# Mutational analysis of a minibinder against a Uma2 family endonuclease

The target is a Uma2 family endonuclease from Myxococcota, possibly a single domain of the full protein.

Target sequence: MPSAAASKFTEAEYLALERASDRKHEFVDGAIVAMAGARPPHNILAANVTAVLVLLARSRGCVTMSGDQRVHVPSTRLYAYPDVTVACGERRYNDDQPPSLLNPTLLVEVTSETTEDFDRGAKFLHYQAIASLREYLIVSHREPRVDHYRRMDDGQWLLTTRIGGGAVDLPVLGGGVALPEVYEGVALDEGA

Starting binder, 64 residues: MTEPEALLEELESVKDEFDENEAELVRTLMKMLKKAMEDGDDGDDESMELVMRILRKLLRKIRR

This is the structural model for those sequences.
């Protein structure tokens, strides 16, 4: 996580680095943050979530995108690569190369050892500035746990947490995500 | 020595003073600069100048 003492850069500097680099970086509060390589539990979790969301999203005219889709939040200057992105209706991109998505409807982060606190805190604060965002999921790499944030009509966010089992309802997509499906094939304590 | 070469030498001398995130960024940028120096006249002076500018910003944090 970047500290308050981290070197500060412009968006133009970040974008130029990102075009020239063979590794992904996020841009957070003026800091350029390298993305670490993901470990197998993270990758399996992201794939399982993607599979469930692809099926749900199709029935609602939504498209599911992988962790290579960059998302930009102009008002907070964030550039991030969420693990799974769902966009409903007309997708809007900026003029970046490659283009950054401006209007995701649902975002998913699968935590890692280095990102967990950021995903639960400051990153969500940035995502709240996305007017189109209706739902945010945090999927734990440590235990069968999904935190679901849903934007209410008055702009407040409702948190629902499922631990161990059960399902998370996703009103935007008209269905739910069952924890057993998300965690299928994931060895959280073995092989770690 | 050239300005890029001098910058790389200084960064090598302080590379262990960066925190984990900035150390990874520094490694990436140094690799890019070395490649740009090897490629020479590829017409990408803007990219080389950008990389050097970012590296100098990172180095100034250490020198403060």
């Amino acid at each position: 996580m970047p500290s308050a003492a981290a070197s500060k850069f412009t968006e133009a500097e970040y974008l130029a680095l990102e075009r020239a680099s063979d590794r992904k970086h996020e841009f957070v509060d003026g800091a350029i943050v390298a993305m670490a390589g993901a470990r197998p539990p993270h990758n399996i979790l992201a794939a399982n979530v993607t599979a469930v969301l692809v099926l749900l999203a199709r029935s609602r005219g939504c498209v599911t995108m992988s962790g290579d889709q960059r998302v930009h939040v102009p008002s907070t200057r964030l550039y991030a690569y969420p693990d799974v992105t769902v966009a409903c209706g007309e997708r809007r991109y900026n003029d970046d190369q490659p283009p950054s998505l401006l209007n995701p409807t649902l975002l998913v982060e699968v935590t890692s050892e280095t990102t967990e606190d950021f995903d639960r805190g400051a990153k969500f604060l940035h995502y709240q500035a996305i007017a189109s965002l209706r739902e945010y999921l945090i999927v734990s790499h440590r235990e069968p746990r999904v935190d679901h944030y849903r934007r209410m009509d008055d702009g407040q966010w409702l948190l629902t947490t499922r631990i161990g089992g059960g399902a998370v309802d996703l009103p935007v997509l008209g269905g739910g995500v069952a924890l057993p499906e998300v965690y299928e094939g994931v060895a959280l304590d073995e092989g770690a | 020595m050239t300005e890029p070469e001098a910058l790389l030498e200084e960064l090598e001398s302080v590379k262990d003073e960066f925190d984990e995130n900035e150390a990874e960024l520094v490694r990436t940028l140094m690799k890019m600069l070395k490649k740009a120096m090897e490629d020479g006249d590829d017409g990408d002076d803007e990219s080389m100048e950008l990389v050097m500018r970012i590296l100098r910003k990172l180095l100034r944090k250490i020198r403060r």

The site lies near the target's N-terminus. It comprises helical residues A12, E13, A16, L17, R19 and A20, strand residues H25, I32, V33 and A34, and loop residues A5, S7, K8, F9, T10, S21, D22 and R23.

All structures and binding effects described here are computed rather than measured. Each candidate is made from, and compared with, the reference, meaning the best design so far. Mutations are always in the binder. The first reference is the starting design, for which no reliable binding arrangement is predicted.

## 1. L33->A and S47->D

Together, the L33->A and S47->D substitutions greatly enhance predicted affinity for the target. The binder now adopts a defined position, with D47 in helix 3 resting against target A16 and forming a salt bridge with target R19. A33 in helix 2 makes no consistent target contact. An acidic side chain suits the arginine, but neither mutation is tested alone, so the credit cannot be divided. This candidate becomes the reference.

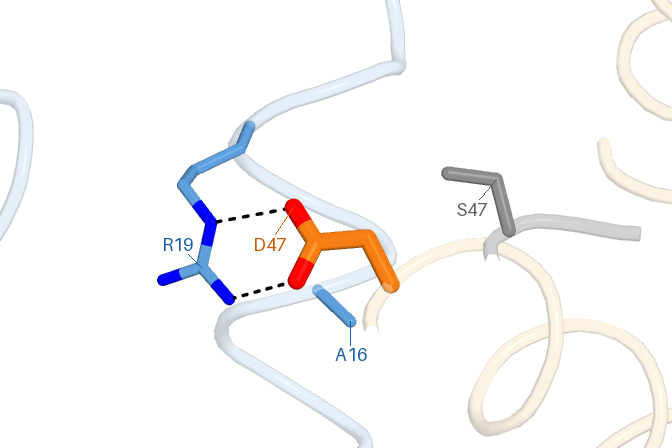
S47->D beside target A16 and R19; close-ups show the old side chain in gray, the new one in orange and target residues in blue. These views use one predicted model apiece and draw its polar contacts as dashes; only those that persist from model to model count as bonds in the text.

## 2. R53->G

For the R53->G variant, the interface is predicted to bind better. R53 in helix 3 forms a salt bridge with target E13, whereas glycine only grazes that residue. Elsewhere, binder L25 gains contact with target H25. Removing the long side chain may let the helices settle more favorably, outweighing the lost charge pair. The mutation is carried forward.

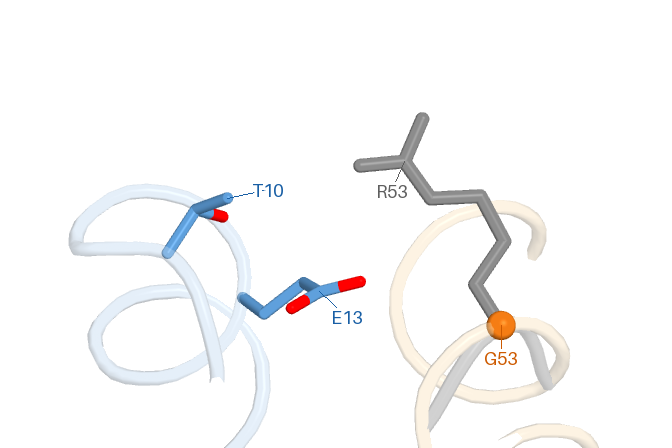
R53->G with target T10 and E13.

## 3. A6->R

Bearing the A6->R substitution, the binder is expected to bind with essentially unchanged strength. Neither alanine nor arginine at this helix 1 position makes lasting contact with the target, so the added charge has no partner there. The reference is unchanged.

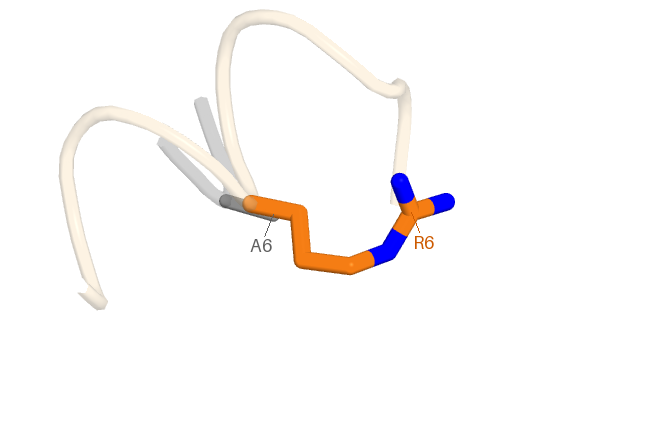
A6->R, with no target residue close enough to be drawn.

## 4. L25->V and L50->Y

The L25->V and L50->Y substitutions sharply reduce predicted affinity. In helix 2, L25 packs against target H25 and I32, which the shorter valine scarcely reaches. In helix 3, Y50 keeps leucine's contacts with target A12, E13 and A16, although its ring may fit this helical surface less well. Binder M32 gains contact with target S21. Either mutation could account for the loss, and neither is kept.

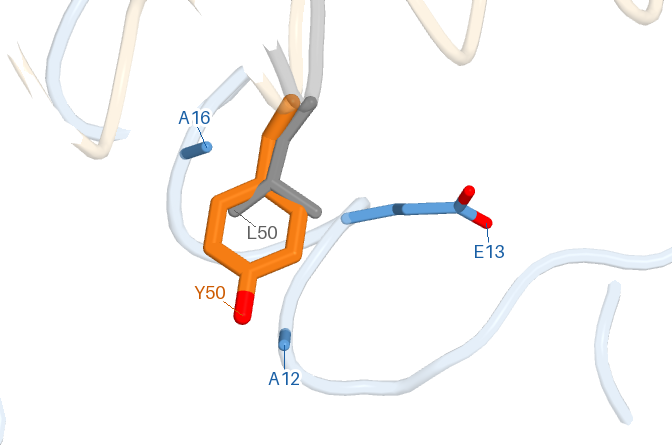
L50->Y with target A12, E13 and A16.

## 5. L25->F and I54->N

For the L25->F and I54->N variant, the interface is predicted to bind far worse. No dependable complex is obtained. In the reference, L25 contacts target H25 and I32, and I54 in helix 3 lies against target F9 and E13. Asparagine is a poor chemical match for the F9 ring, and phenylalanine may crowd position 25, but the effects are not separable. The reference stands.

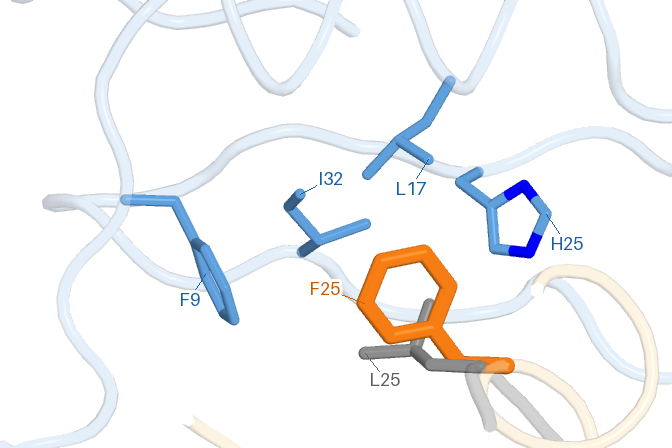
L25->F with target F9, L17, H25 and I32.

## 6. L25->T and L50->R

Bearing L25->T and L50->R, the binder is predicted to bind much less strongly. Its placement on the target again becomes uncertain. Threonine offers less nonpolar surface than leucine to target H25 and I32, while arginine brings a long, charged side chain to the surface formed by target A12, E13 and A16. Either change could disrupt packing, and both are discarded.

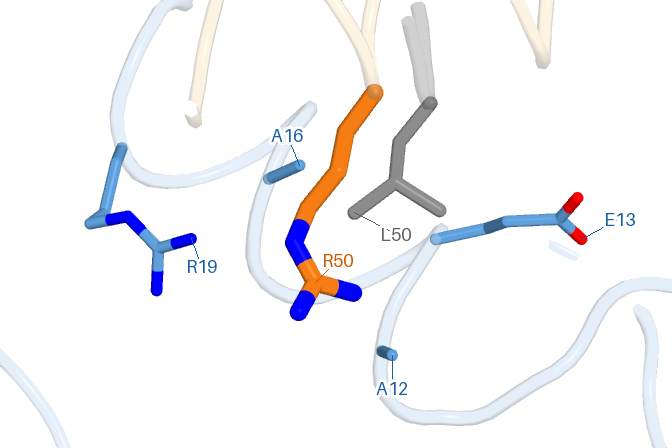
L50->R with target A12, E13, A16 and R19.

## 7. L25->V

On its own, the L25->V substitution greatly reduces predicted affinity. Valine loses the packing against target H25 and I32 and contacts target L17 instead. In this reference, leucine's extra reach appears to help engage the target's strands. The result also shows that L25->V suffices for a large loss without the L50->Y of candidate 4. Leucine is retained.

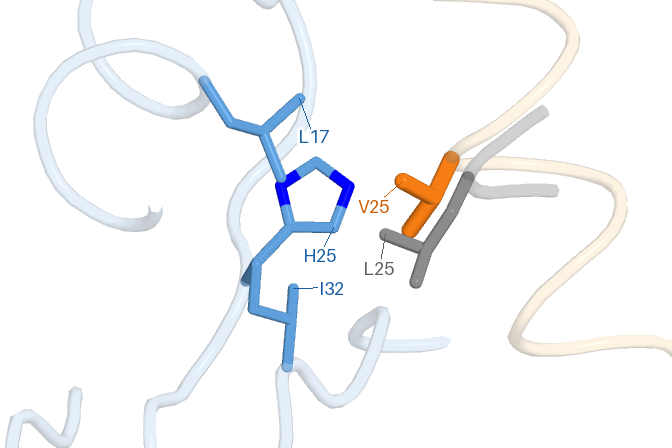
L25->V with target L17, H25 and I32.

## 8. T28->V

For the T28->V variant, the modelled interface binds worse. Threonine and valine at this helix 2 position are similar in shape, and both only brush target L17 and S21. The mutation exchanges a hydroxyl for a methyl group, but the contacts do not explain the decline. The reference stays the same.

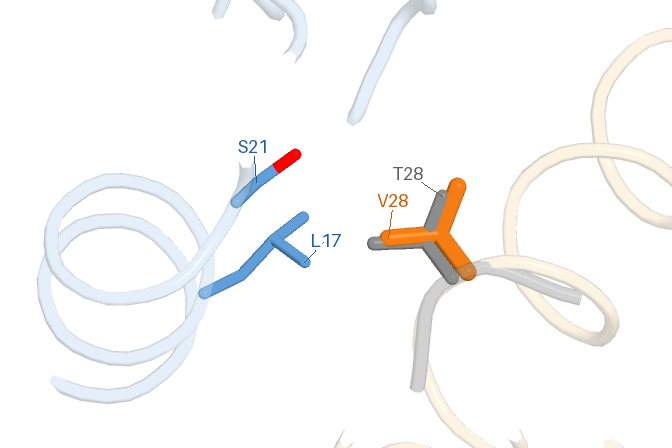
T28->V with target L17 and S21.

## 9. K57->N

Bearing the K57->N substitution, the binder is expected to bind far less strongly. K57 in helix 3 lies against target F9 and forms a salt bridge with target E13. The shorter, neutral asparagine keeps the F9 contact but loses the charge pair, the likely cause of the decline. New hydrogen bonds from binder E22 to target S7 and from binder K61 to the backbone of target A5 do not compensate. Lysine is kept.

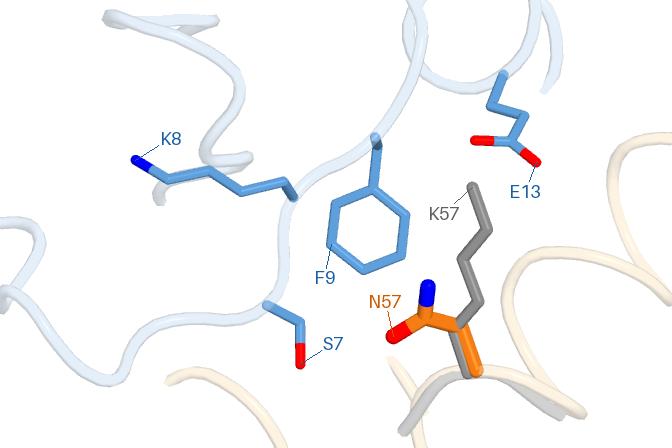
K57->N with target S7, K8, F9 and E13.

## 10. L29->A

The L29->A substitution enhances predicted affinity. L29 in helix 2 packs against target L17, while alanine makes only marginal contact, and the neighboring interactions rearrange. Binder T28 gains packing with target A20. Binder N21 trades hydrogen bonds to the backbone of target I32 and A34 for packing against A34, and binder E24 trades a salt bridge with target R23 for a hydrogen bond to target S21. The smaller residue may allow helix 2 to seat better. This candidate becomes the reference.

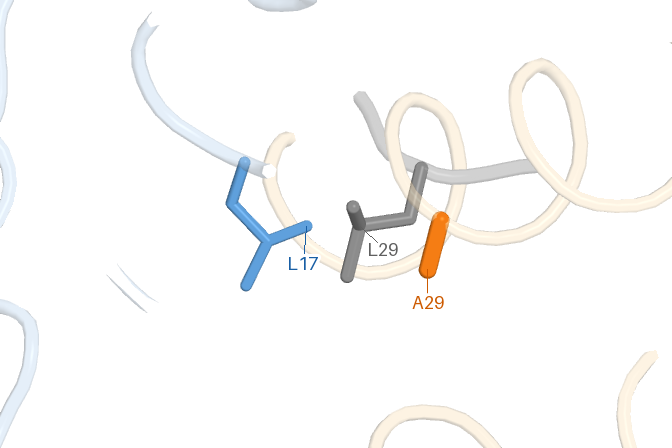
L29->A with target L17.

## 11. T28->V

For the T28->V variant of the new reference, the interface is predicted to bind about as well. Both side chains lie against target L17, A20 and S21, and binder N21 shifts from packing against target A34 to hydrogen bonding with its backbone. With A29 present, the penalty seen in candidate 8 disappears, suggesting that shape now matters more than the hydroxyl. The mutation is not adopted.

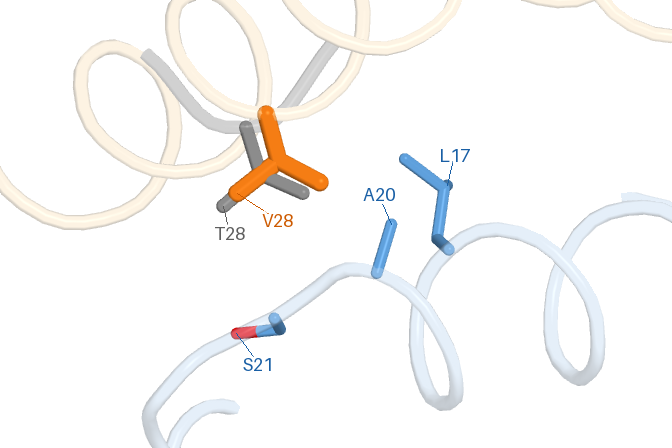
T28->V with target L17, A20 and S21.

## 12. K57->P

Bearing the K57->P substitution, the binder is predicted to bind less strongly. In this reference, K57 hydrogen bonds to the backbone of target K8, packs against target F9 and E13, and pairs with the E13 charge. Proline maintains none of these interactions and may also distort helix 3. Contacts shift along helix 2, where binder T28 loses its packing against target S21. As with asparagine, the result suggests a need for lysine's reach and charge. The reference is retained.

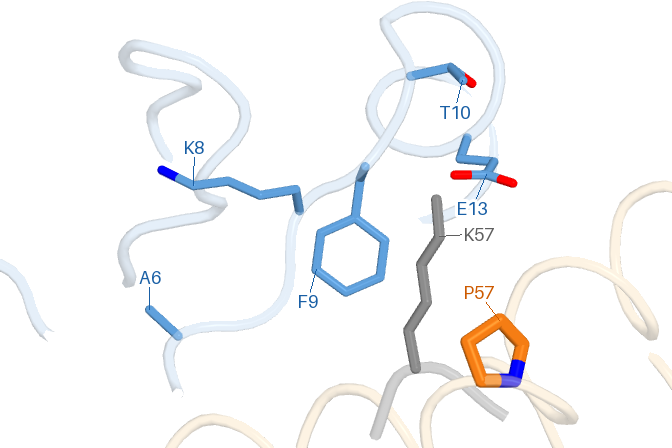
K57->P with target A6, K8, F9, T10 and E13.

## 13. N21->S

The N21->S substitution is approximately neutral with respect to predicted affinity. N21 in helix 2 rests against target A34, and the smaller serine touches it only lightly. That packing therefore seems to contribute little. The reference keeps asparagine.

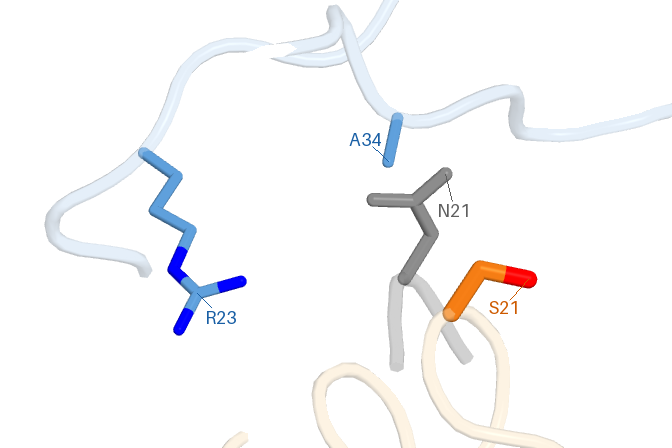
N21->S with target R23 and A34.

## 14. R60->K

For the R60->K variant, the modelled interface binds much as before. R60 in helix 3 has no persistent target contact, and lysine merely skims target A6. A charge-preserving exchange at the edge of the interface plausibly changes little. It is not carried forward.

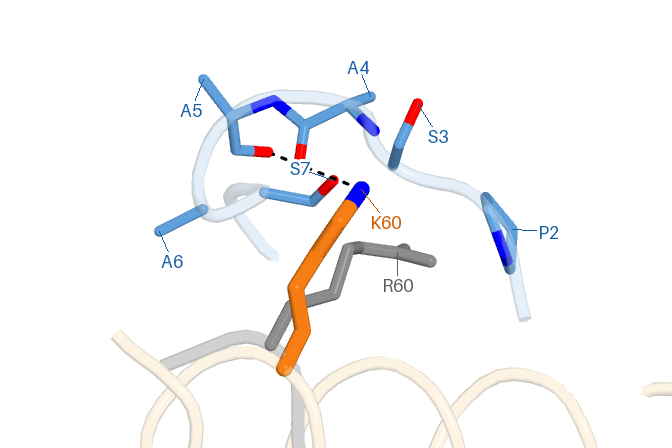
R60->K with target P2, S3, A4, A5, A6 and S7.

## 15. T28->Y and R64->L

Bearing T28->Y and R64->L, the binder is expected to bind much less strongly. Y28 keeps contact with target L17 and S21, reaches target H25 and hydrogen bonds to target D22, but leaves target A20. Binder K31 also loses its hydrogen bond to the A20 backbone, and binder N21 and E24 change their interactions. At the C-terminus, L64 gives up arginine's faint contact with target P2. The bulky tyrosine may displace helix 2 despite its new contacts, although its effect is not isolated. Neither mutation is kept.

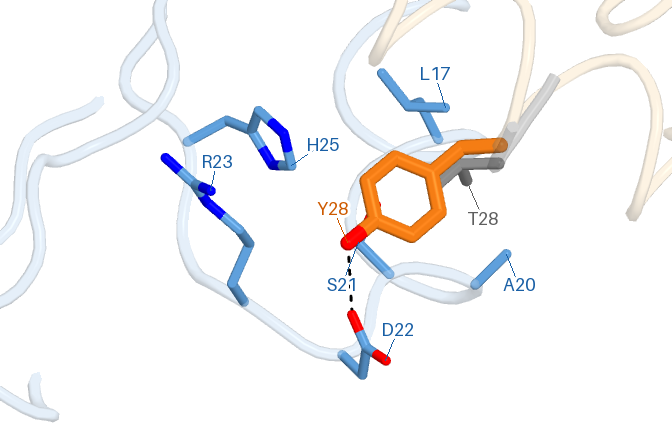
T28->Y with target L17, A20, S21, D22, R23 and H25.

## 16. D47->T and I54->E

The D47->T and I54->E substitutions severely reduce predicted affinity. The binder no longer takes up a well-defined position. In this reference, D47 has no stable target contact, whereas I54 packs against target E13 and L17. Glutamate would place negative charge beside both an acidic and a hydrophobic residue, making it the likelier cause, though D47->T may contribute. The reference is unchanged.

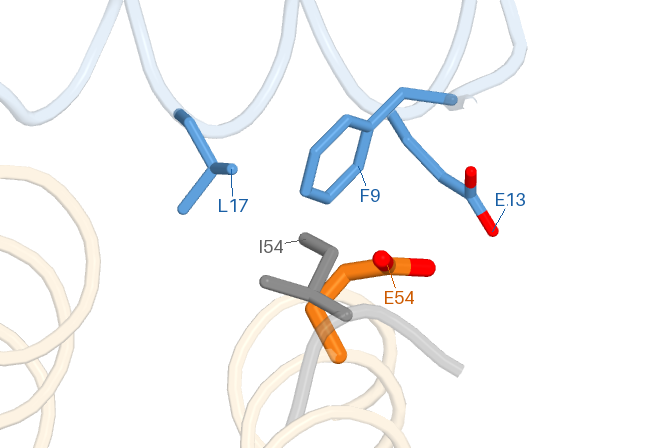
I54->E with target F9, E13 and L17.

## 17. L25->V

For the L25->V variant of the current reference, the interface is predicted to bind better. Valine preserves leucine's packing against target I32. Binder N21 exchanges packing against target A34 for hydrogen bonds to the I32 and A34 backbone. Binder E24 regains its salt bridge with target R23 while losing hydrogen bonds to target S21 and H25.

This design differs from candidate 7 only by L29->A, so the effect of valine depends on position 29, one helical turn away. Alanine there may let the shorter side chain stay within reach of I32. The mutation is carried forward.

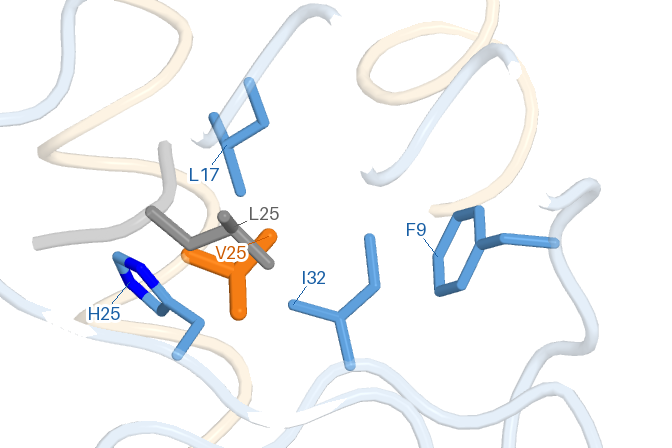
L25->V with target F9, L17, H25 and I32.

## 18. I62->Y

Bearing the I62->Y substitution, the binder is predicted to bind far less strongly. Neither residue at this helix 3 position contacts the target consistently, yet the interface shifts. Binder D47 loses its interactions with target A16 and R19, and binder E24 loses packing against target A34. Binder V25 gains contact with target L17, and binder T28 and K31 with target A20. The effect appears indirect, perhaps arising from altered packing among the binder's helices. Isoleucine is kept.

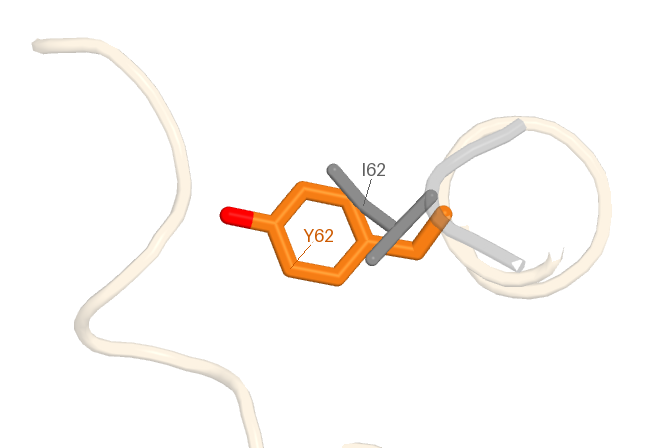
I62->Y, with no target residue close enough to be drawn.

## The resulting design and what the target favors

The best design is candidate 17, which carries L25->V, L29->A, L33->A, S47->D and R53->G. Its interface is confidently modelled, and it is predicted to bind far better than the starting design.

Final sequence: MTEPEALLEELESVKDEFDENEAEVVRTAMKMAKKAMEDGDDGDDEDMELVMGILRKLLRKIRR

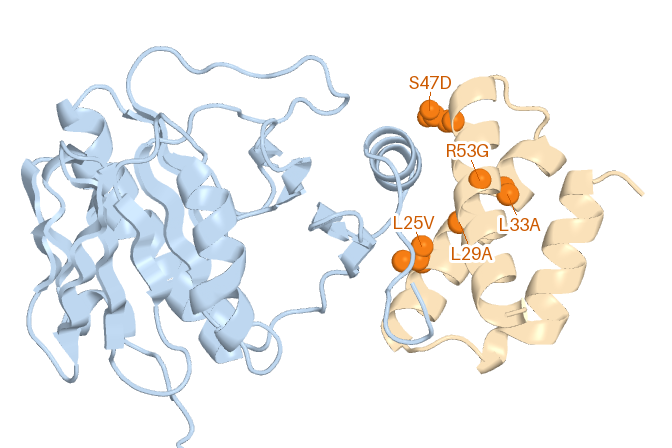
The whole final complex, with the target in pale blue, the binder in pale orange and side chains that differ from the start as orange spheres.

The predictions favor an interface carried by binder helices 2 and 3. On helix 3, aliphatic L50 covers target A12, E13 and A16, I54 meets target F9 and E13, and L58 adds packing against F9. Charged residues flank this patch, with acidic D47 pairing with target R19 and basic K57 with target E13. K57 also contacts F9 and the K8 backbone, and both of its tested replacements lower predicted affinity. At position 53, glycine is preferred to arginine despite the lost salt bridge.

On helix 2, the predictions favor compact side chains: V25 against target I32, provided position 29 is alanine, and threonine or valine at 28 against target L17 and S21. Nonpolar M32 covers target L17 and A20. Polar residues complete this face, with N21 bonding to the backbone of target I32 and A34, E24 pairing with target R23, and R27 and K31 pairing with target D22, although R27 also lies near the like charge of R23.

The predictions argue against polar or charged residues at binder positions 50 and 54 and aromatic residues at 25 and 28, although this evidence comes from paired mutations. They also disfavor removing the long, basic side chain at 57, placing tyrosine at 62, and shortening L25 while L29 remains.